# Mutating a minibinder against a bacterial ASCH domain-containing protein

Target, a bacterial ASCH domain-containing protein: MDHGPDAMIALSIRQPYIELILRGIKKIEYRTRPTRRRERVYLYASTILADDPQSWAHLGLDPDELTRGRLVGTVEIVDCTGAPGDYQWRLARPERLAQPIRPLKRPQPMFFYPF

Starting binder: SRLARLRRRLVREAGKSPREVRRAFGDPRRYERIFSRRAQRRIAAAIRDAARAGEITEAEAVVIGSFLYGRARAERDPQLRFSDEQLAFGRAFL

The two are predicted to dock like this:
């Protein structure tokens, strides 16, 4: 199945960090692996819990309002710096989707095509 | 200052003596032990309300909340990685 030149890939990120990206507070995604992607990607809010949801409250966030298991926005990956084991994926121009979207394909841990 | 007023409000919302609150802020074991879930929600709500009112930025709210819960955790979170300016702000708020 060809994805076509206009297909947008999704990047999986756990809450609460994806909400911080959408608010423009978090501008760097830290990963152990580099990326060569320099494009706009969907932000997919992972269903996998990184920490106890209680910990989200102390960040000034309402855990009941944080979406999981949906595409929630888009962001552009604009740079990647770092060294093996500690890469900084630099993000710009986050945009929140008007409504969260259920992906049509099974989410993957890092990148996947949601449609 | 707005920050001093906010800090006093957070101490009041905690529902414990000022001394107990000062011992708990910045230490996650004491924070979880000393503050009820309701008190923790009131503290979080007060921070959120201050940001919505424009008294602090949303970024400042995240720093404040992180430092009140646990200073060491805030300084070492692998995904937050606050800037030196943000770290100084959080430390000064405590």
């Amino acid at each position: 199945m060809d994805h076509g030149p206009d297909a947008m890939i999704a990047l999986s990120i756990r809450q609460p960090y994806i909400e911080l990206i959408l608010r423009g507070i978090k501008k760097i995604e830290y990963r152990t692996r580099p990326t060569r992607r320099r494009e706009r990607v969907y932000l997919y809010a992972s269903t996998i819990l990184a920490d106890d949801p209680q910990s989200w409250a102390h960040l000034g966030l309402d855990p009941d309002e944080l979406t999981r298991g949906r595409l929630v926005g888009t962001v552009e990956i604009v740079d990647c710096t770092g060294a093996p084991g500690d890469y900084q994926w630099r993000l710009a121009r986050p945009e929140r989707l008007a409504q969260p979207i259920r992906p049509l394909k099974r989410p993957q841990p890092m990148f996947f095509y949601p449609f | 200052s707005r920050l001093a007023r906010l800090r006093r409000r957070l101490v009041r919302e905690a529902g414990k003596s000022p001394r107990e609150v000062r011992r708990a802020f910045g230490d996650p074991r004491r924070y979880e032990r000393i503050f009820s879930r309701r008190a923790q929600r009131r503290i979080a709500a007060a921070i959120r309300d201050a940001a919505r009112a424009g008294e602090i930025t949303e970024a400042e709210a995240v720093v404040i909340g992180s430092f009140l819960y646990g200073r060491a955790r805030a300084e070492r979170d692998p995904q937050l990685r606050f800037s030196d300016e943000q770290l100084a702000f959080g430390r000064a708020f405590l």

All structures and binding outcomes here are computed predictions, not measurements.

1. The mutation under evaluation is V62Q, and the resulting binder is predicted to hold the target far more loosely than the reference, the best design so far (here, the starting binder). Val62, in binder helix 5, packs against target Ile25. With glutamine, no reliable pose emerges, probably because a polar amide suits this greasy contact poorly.

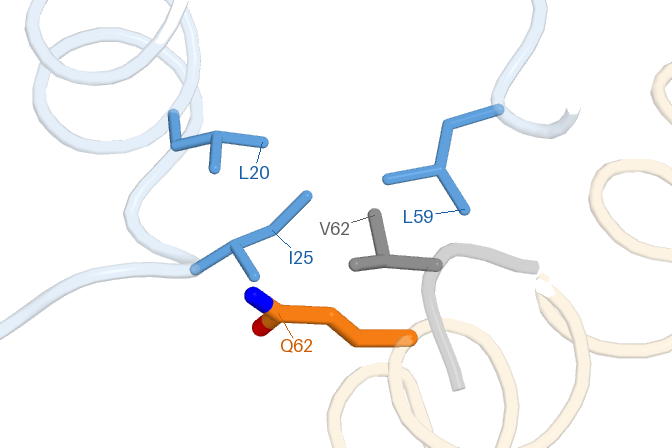
V62Q beside target Leu20, Ile25 and Leu59, with the old side chain gray, the new one orange and target residues blue. In every panel, a dashed line is a polar contact in that particular model; a bond that most other predictions lack is treated as absent in the text.

2. With R48M+V62I+R73V in place, the binder appears to match the reference in predicted binding. Binder Ile62 keeps target Ile25 and also reaches Leu20 and Leu59, while the binder's loop position 73 gives up its salt bridge to target Asp51. Binder position 48 only grazes the target with either side chain. Gains and losses may cancel, and the reference stays.

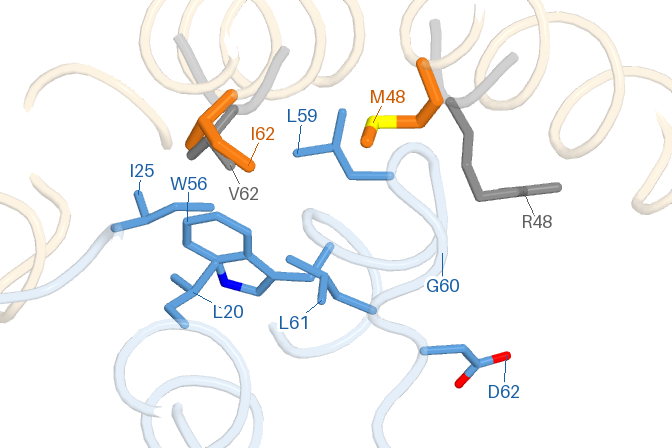
V62I and R48M near target Leu20, Ile25, Trp56 and Leu59 through Asp62.

3. Relative to the reference, R81Y makes the modelled interaction much weaker. Arg81, in a binder loop, lies against target Tyr30 and forms a salt bridge with target Asp86. Tyrosine cannot supply that positive charge, which may be why the mutant finds no convincing placement.

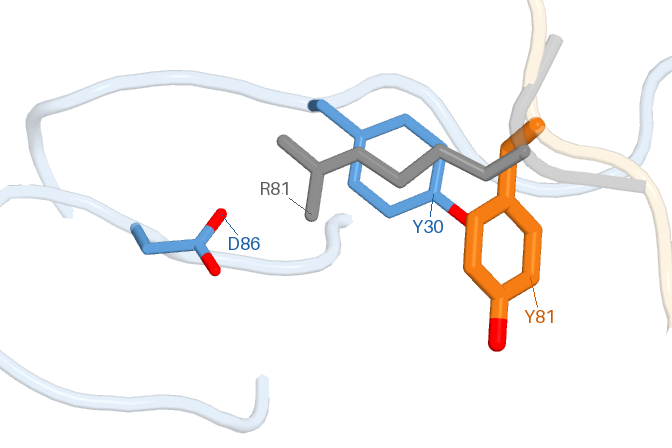
R81Y laid onto the reference pose, with target Tyr30 and Asp86.

4. In terms of predicted binding, E58W+G65S+R81W makes the binder far inferior to the reference. In the reference, binder Glu58 packs on target Ile25 and binder Gly65 skims target His58. The mutant has no dependable pose. Blame cannot be assigned, although losing Arg81 to an aromatic residue echoes mutant 3.

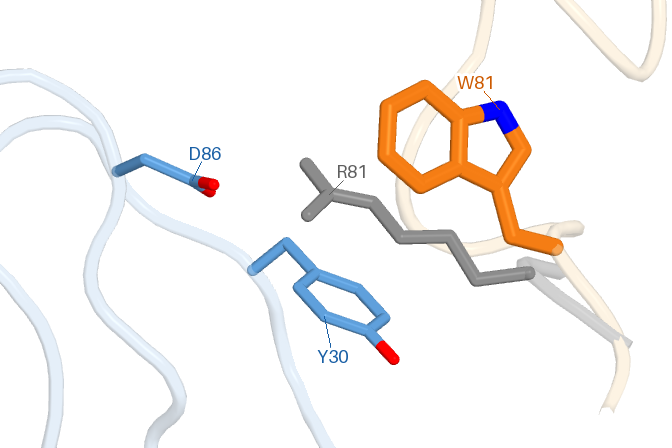
R81W laid onto the reference pose, with target Tyr30 and Asp86.

5. Mutant E32T leaves predicted binding about the same. Glu32, in binder helix 3, only brushes target Gln54, and threonine makes no lasting contact. There seems little to lose at this edge, and the reference is unchanged.

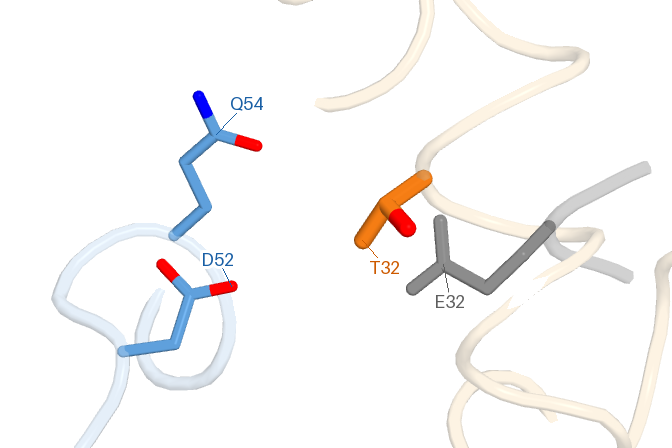
E32T near target Asp52 and Gln54.

6. Next under evaluation is L80V, and the resulting binder is predicted to be looser than the reference. Both side chains at this binder loop position pack on target Tyr17, so the contacts alone do not explain the drop. The shorter valine may cover the ring less well.

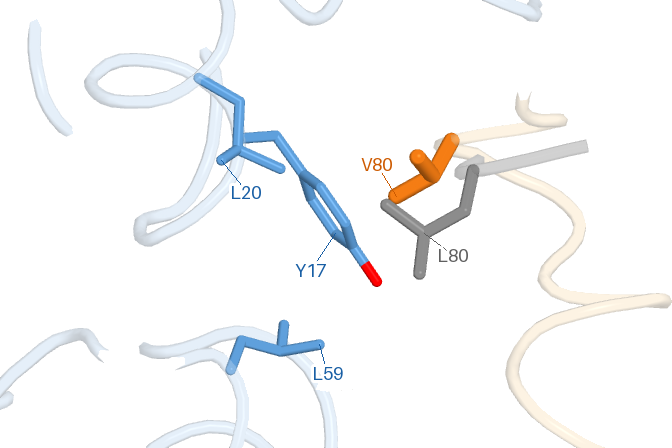
L80V with target Tyr17, Leu20 and Leu59.

7. With A59R in place, the binder is expected to bind about as well as the reference. Ala59, in binder helix 5, hardly reaches target Ile25, and arginine finds no steady partner, perhaps because it points into solvent. The mutation is not kept.

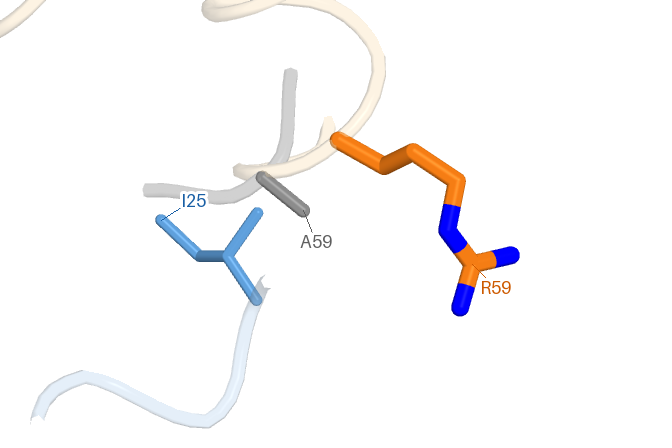
A59R beside target Ile25.

8. Relative to the reference, E32D+A44Y+E58A weakens the predicted interaction. Binder position 32 remains marginal. Tyr44, in binder helix 4, packs on target Ala57 and Gly60, where alanine only grazed Ala57, and binder Ser66 gains a hydrogen bond to target His58. Binder Ala58, however, loses target Ile25. That loss could outweigh the gains, but no mutation is isolated.

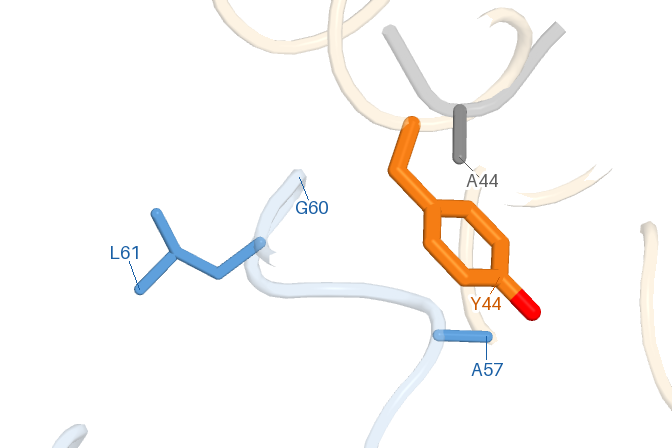
A44Y with target Ala57, Gly60 and Leu61.

9. For target binding, D77G is predicted to make the binder far inferior to the reference. Asp77, in the binder loop, hydrogen-bonds to target Tyr17, and glycine loses that bond. Binder Leu80 also slides from target Tyr17 to Leu20, and binder Arg73 parts from target Asp51. The aspartate probably helps hold the loop in shape, a job flexible glycine does poorly.

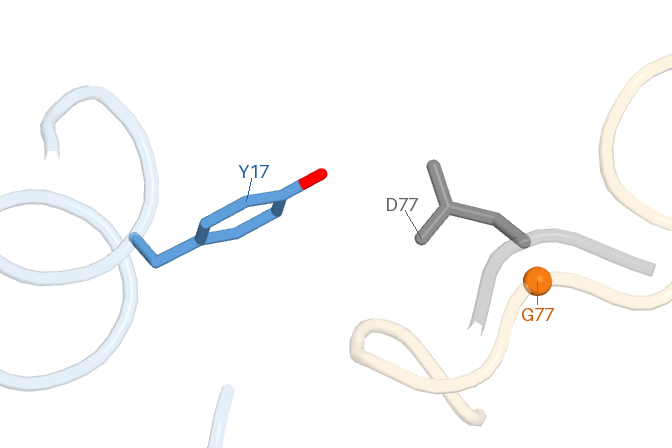
D77G beside target Tyr17.

10. Mutant E32Q+E58Q+Q86E enhances predicted binding and becomes the new reference. Binder Gln58 still packs on target Ile25 and adds a hydrogen bond to target Arg23, while binder positions 32 and 86 make no steady contact. Elsewhere, binder Tyr31 hydrogen-bonds to target His58, binder Ala44 packs on that histidine, and binder Arg48 meets target Gly60. Binder Arg73 loses its salt bridge. The binder seems to settle against the target's His58 helix, but no single mutation can take the credit.

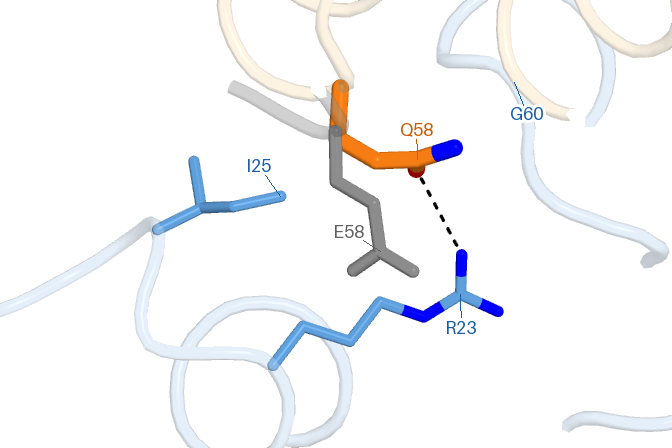
E58Q with target Arg23, Ile25 and Gly60.

11. Here Y31R+Q79V+L80Q is evaluated, and the resulting binder is predicted to be much looser than the reference, with no trustworthy pose. Binder Tyr31 normally packs on and hydrogen-bonds to target His58, and binder Leu80 covers target Tyr17. Binder Gln79 packs on target Tyr17 and Tyr30 and hydrogen-bonds to Lys26 and the Tyr30 backbone. Valine has no side-chain amide for such bonds, but any of these mutations could be responsible.

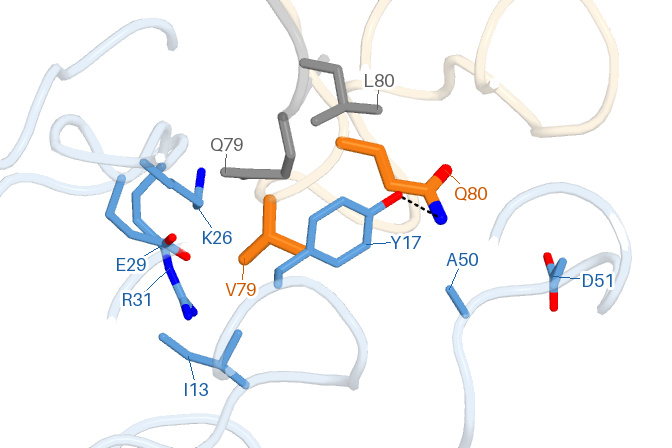
Q79V and L80Q among target residues including Tyr17, Lys26, Glu29 and Arg31.

12. With R48Q+Q79H+R81Q in place, the binder appears to underperform the reference in predicted binding, and its pose shifts. Binder Gln48 adds a hydrogen bond to the backbone of target Leu59. Binder His79 keeps target Tyr17 and Lys26 but loses Tyr30, while binder Gln81 trades target Tyr30 and Asp86 for Ile25, Lys27 and Ile28, largely through backbone hydrogen bonds. Binder Tyr31 leaves target His58. The new contacts apparently fail to replace the old ones.

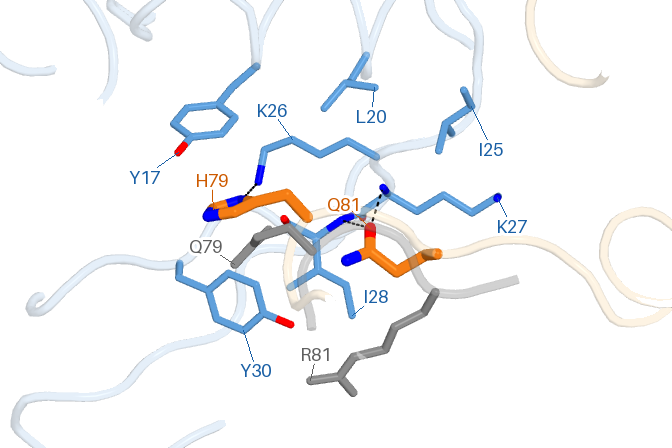
Q79H and R81Q, with the old binder laid onto the new pose, near target Tyr17, Ile25 through Ile28, and Tyr30.

13. Relative to the reference, V62R makes the computed interaction far weaker, leaving no credible pose. Binder Val62 now packs on target Ile25 and Leu59. Since glutamine also fares badly here, while isoleucine is tolerated in mutant 2, this site seems to need a compact hydrophobic side chain.

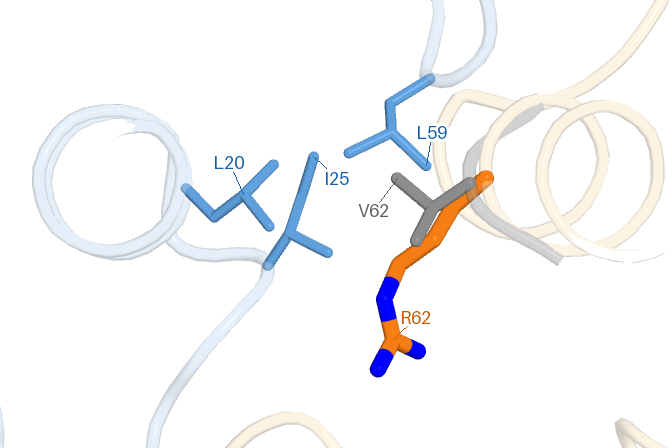
V62R laid onto the reference pose, with target Leu20, Ile25 and Leu59.

14. In predicted binding, R73K puts the binder on par with the reference, which stays. Binder Arg73 has had no steady partner since mutant 10, and lysine finds none either. Exchanging positive side chains away from the target presumably changes little.

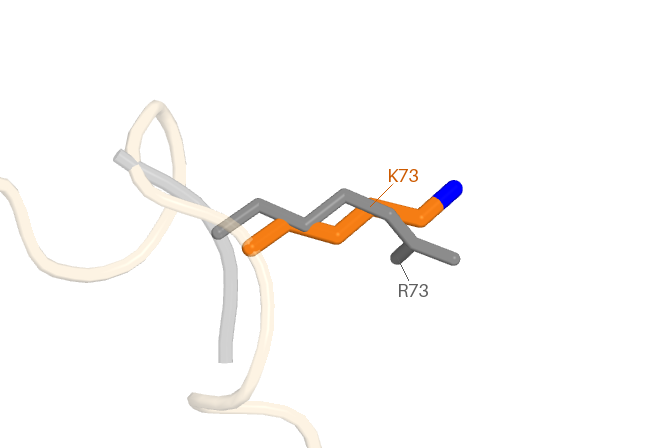
R73K, with no target residue close enough to be drawn.

15. Mutant A44S diminishes predicted binding. Binder Ser44 packs on target Ala57 and His58 just as alanine does, but binder Tyr31 stops packing on His58 and binder Tyr69 on target Ser55. The added hydroxyl may disturb a snug fit and unseat these neighbours.

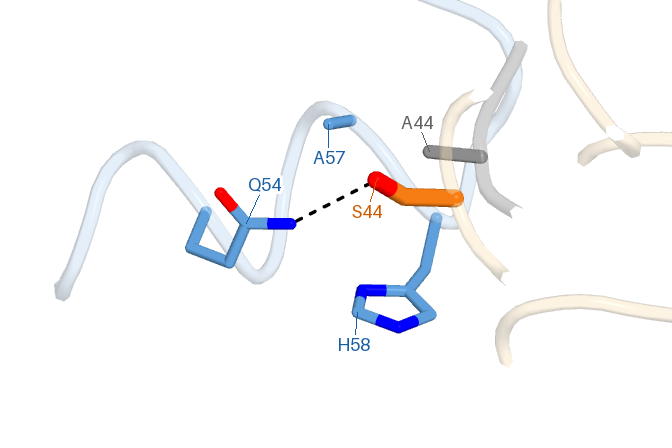
A44S with target Gln54, Ala57 and His58.

16. The combination under evaluation is Q58E+A61R+Y69N, and the resulting binder is predicted to be far looser than the reference. Binder Glu58 forms a salt bridge with target Arg23. Binder Arg61, replacing an alanine that scarcely touched the target, reaches target Leu59 and Gly60 but brings a like charge near Arg23. Binder Asn69 swaps tyrosine's packing on target Ser55 and His58 for a hydrogen bond to the Ser55 backbone. Repulsion and lost packing are both plausible causes.

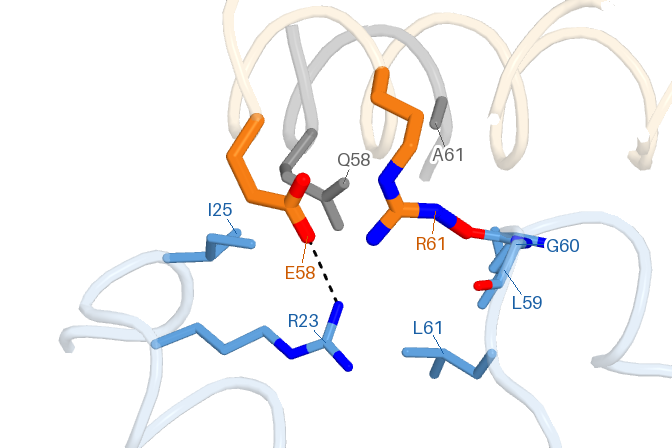
Q58E and A61R with target Arg23, Ile25, Leu59, Gly60 and Leu61.

17. With Y69L in place, the binder is predicted to outbind the reference, and it takes over that role. Leu69, in binder helix 5, keeps the packing on target Ser55 and His58, although binder Val62 loses target Leu59. The contacts do not explain the gain. Leucine may simply fit better, supplying the nonpolar surface that asparagine lacks with less bulk than tyrosine.

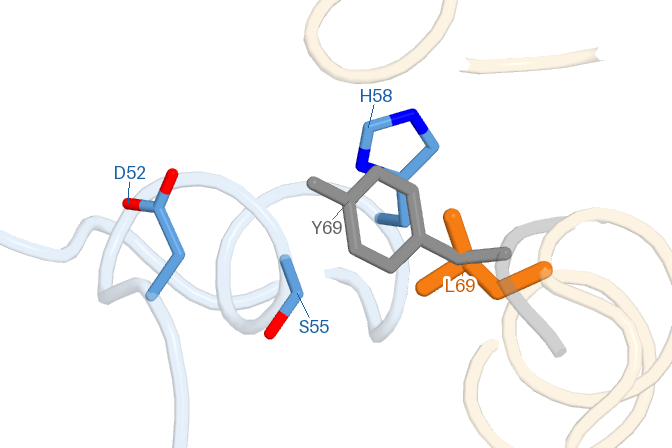
Y69L with target Asp52, Ser55 and His58.

18. Relative to the reference, Q32E+S66Y+A88S makes the predicted interaction much weaker. None of the new side chains holds a steady contact, and of the old ones only binder Ser66 grazed the target, at Leu59. Binder Ile47 loses target His58, and binder Arg71 loses target Asp51 and Ser55. Binder Arg73 and Pro78 pick up target Asp52 and Tyr30, respectively, without making up the difference. Bulky Tyr66 might disturb the fit, but it is not tested alone.

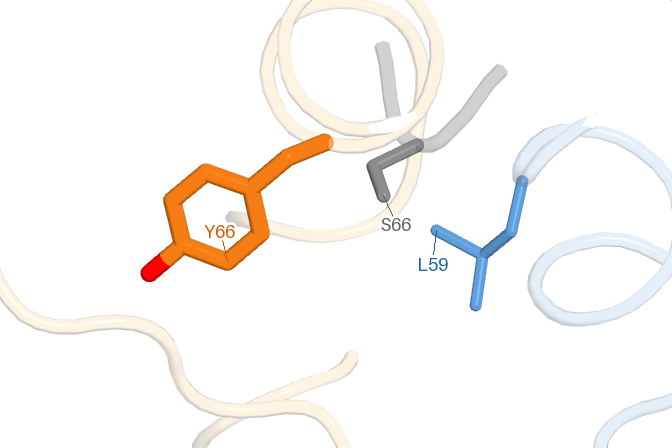
S66Y beside target Leu59.

19. In terms of modelled binding, Q58E makes the binder superior to the reference, and it is kept. Binder position 58 gives up packing on target Ile25, but its hydrogen bond to target Arg23 becomes a salt bridge, the likely source of the gain. This suggests that mutant 16 suffers from its other mutations. It also restores the starting residue, so mutant 10 may owe its improvement to something other than E58Q.

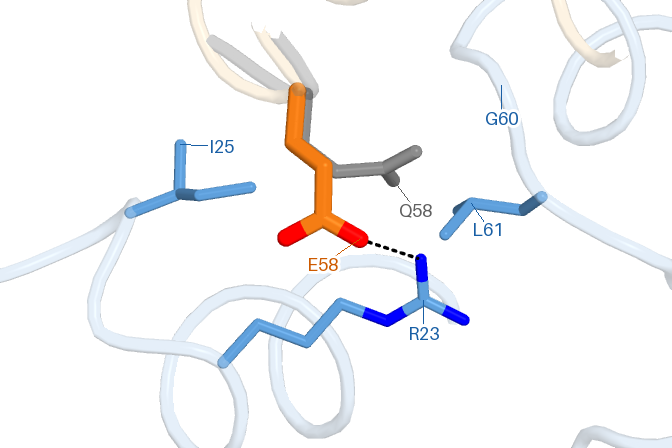
Q58E with target Arg23, Ile25, Gly60 and Leu61.

Mutant 19 is the best design overall. It differs from the start by E32Q+Y69L+Q86E and is predicted to bind far better, with a confidently modelled interface.

Final binder: SRLARLRRRLVREAGKSPREVRRAFGDPRRYQRIFSRRAQRRIAAAIRDAARAGEITEAEAVVIGSFLLGRARAERDPQLRFSDEELAFGRAFL

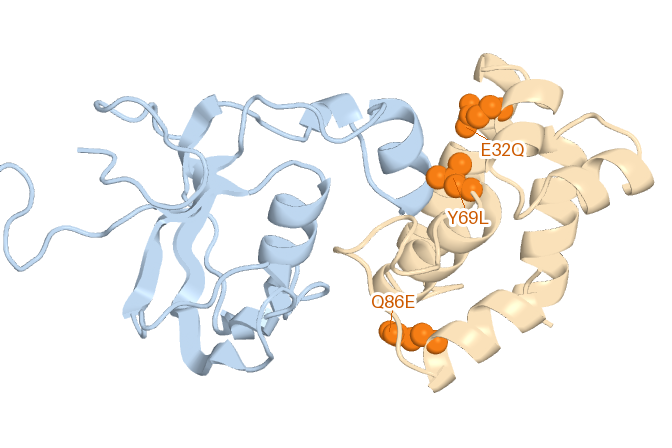
The final complex, with the target pale blue, the binder pale orange and side chains that differ from the start as orange spheres.

The predictions favor a binder loop anchored around target Tyr17 and Tyr30. It uses Asp77 to hydrogen-bond to Tyr17, Gln79 for packing and hydrogen bonds, a full-length leucine at 80, and Arg81 to pair with target Asp86. They also favor a compact hydrophobe at binder position 62 against target Leu20 and Ile25, and glutamate at binder position 58 facing target Arg23.

Around target His58, the preferred design uses binder Tyr31, a small nonpolar Ala44, Ile47 and Leu69. Binder Arg37 and Arg71 pair with target Asp52 and Asp51, although neither arginine is tested by mutation. Binder positions 59 and 73 appear tolerant.

The predictions argue against polar or charged residues at binder position 62, serine at 44, glycine at 77, valine at 80 and aromatics at 81. More tentatively, they disfavor positive charge near target Arg23 and extra bulk at binder position 66.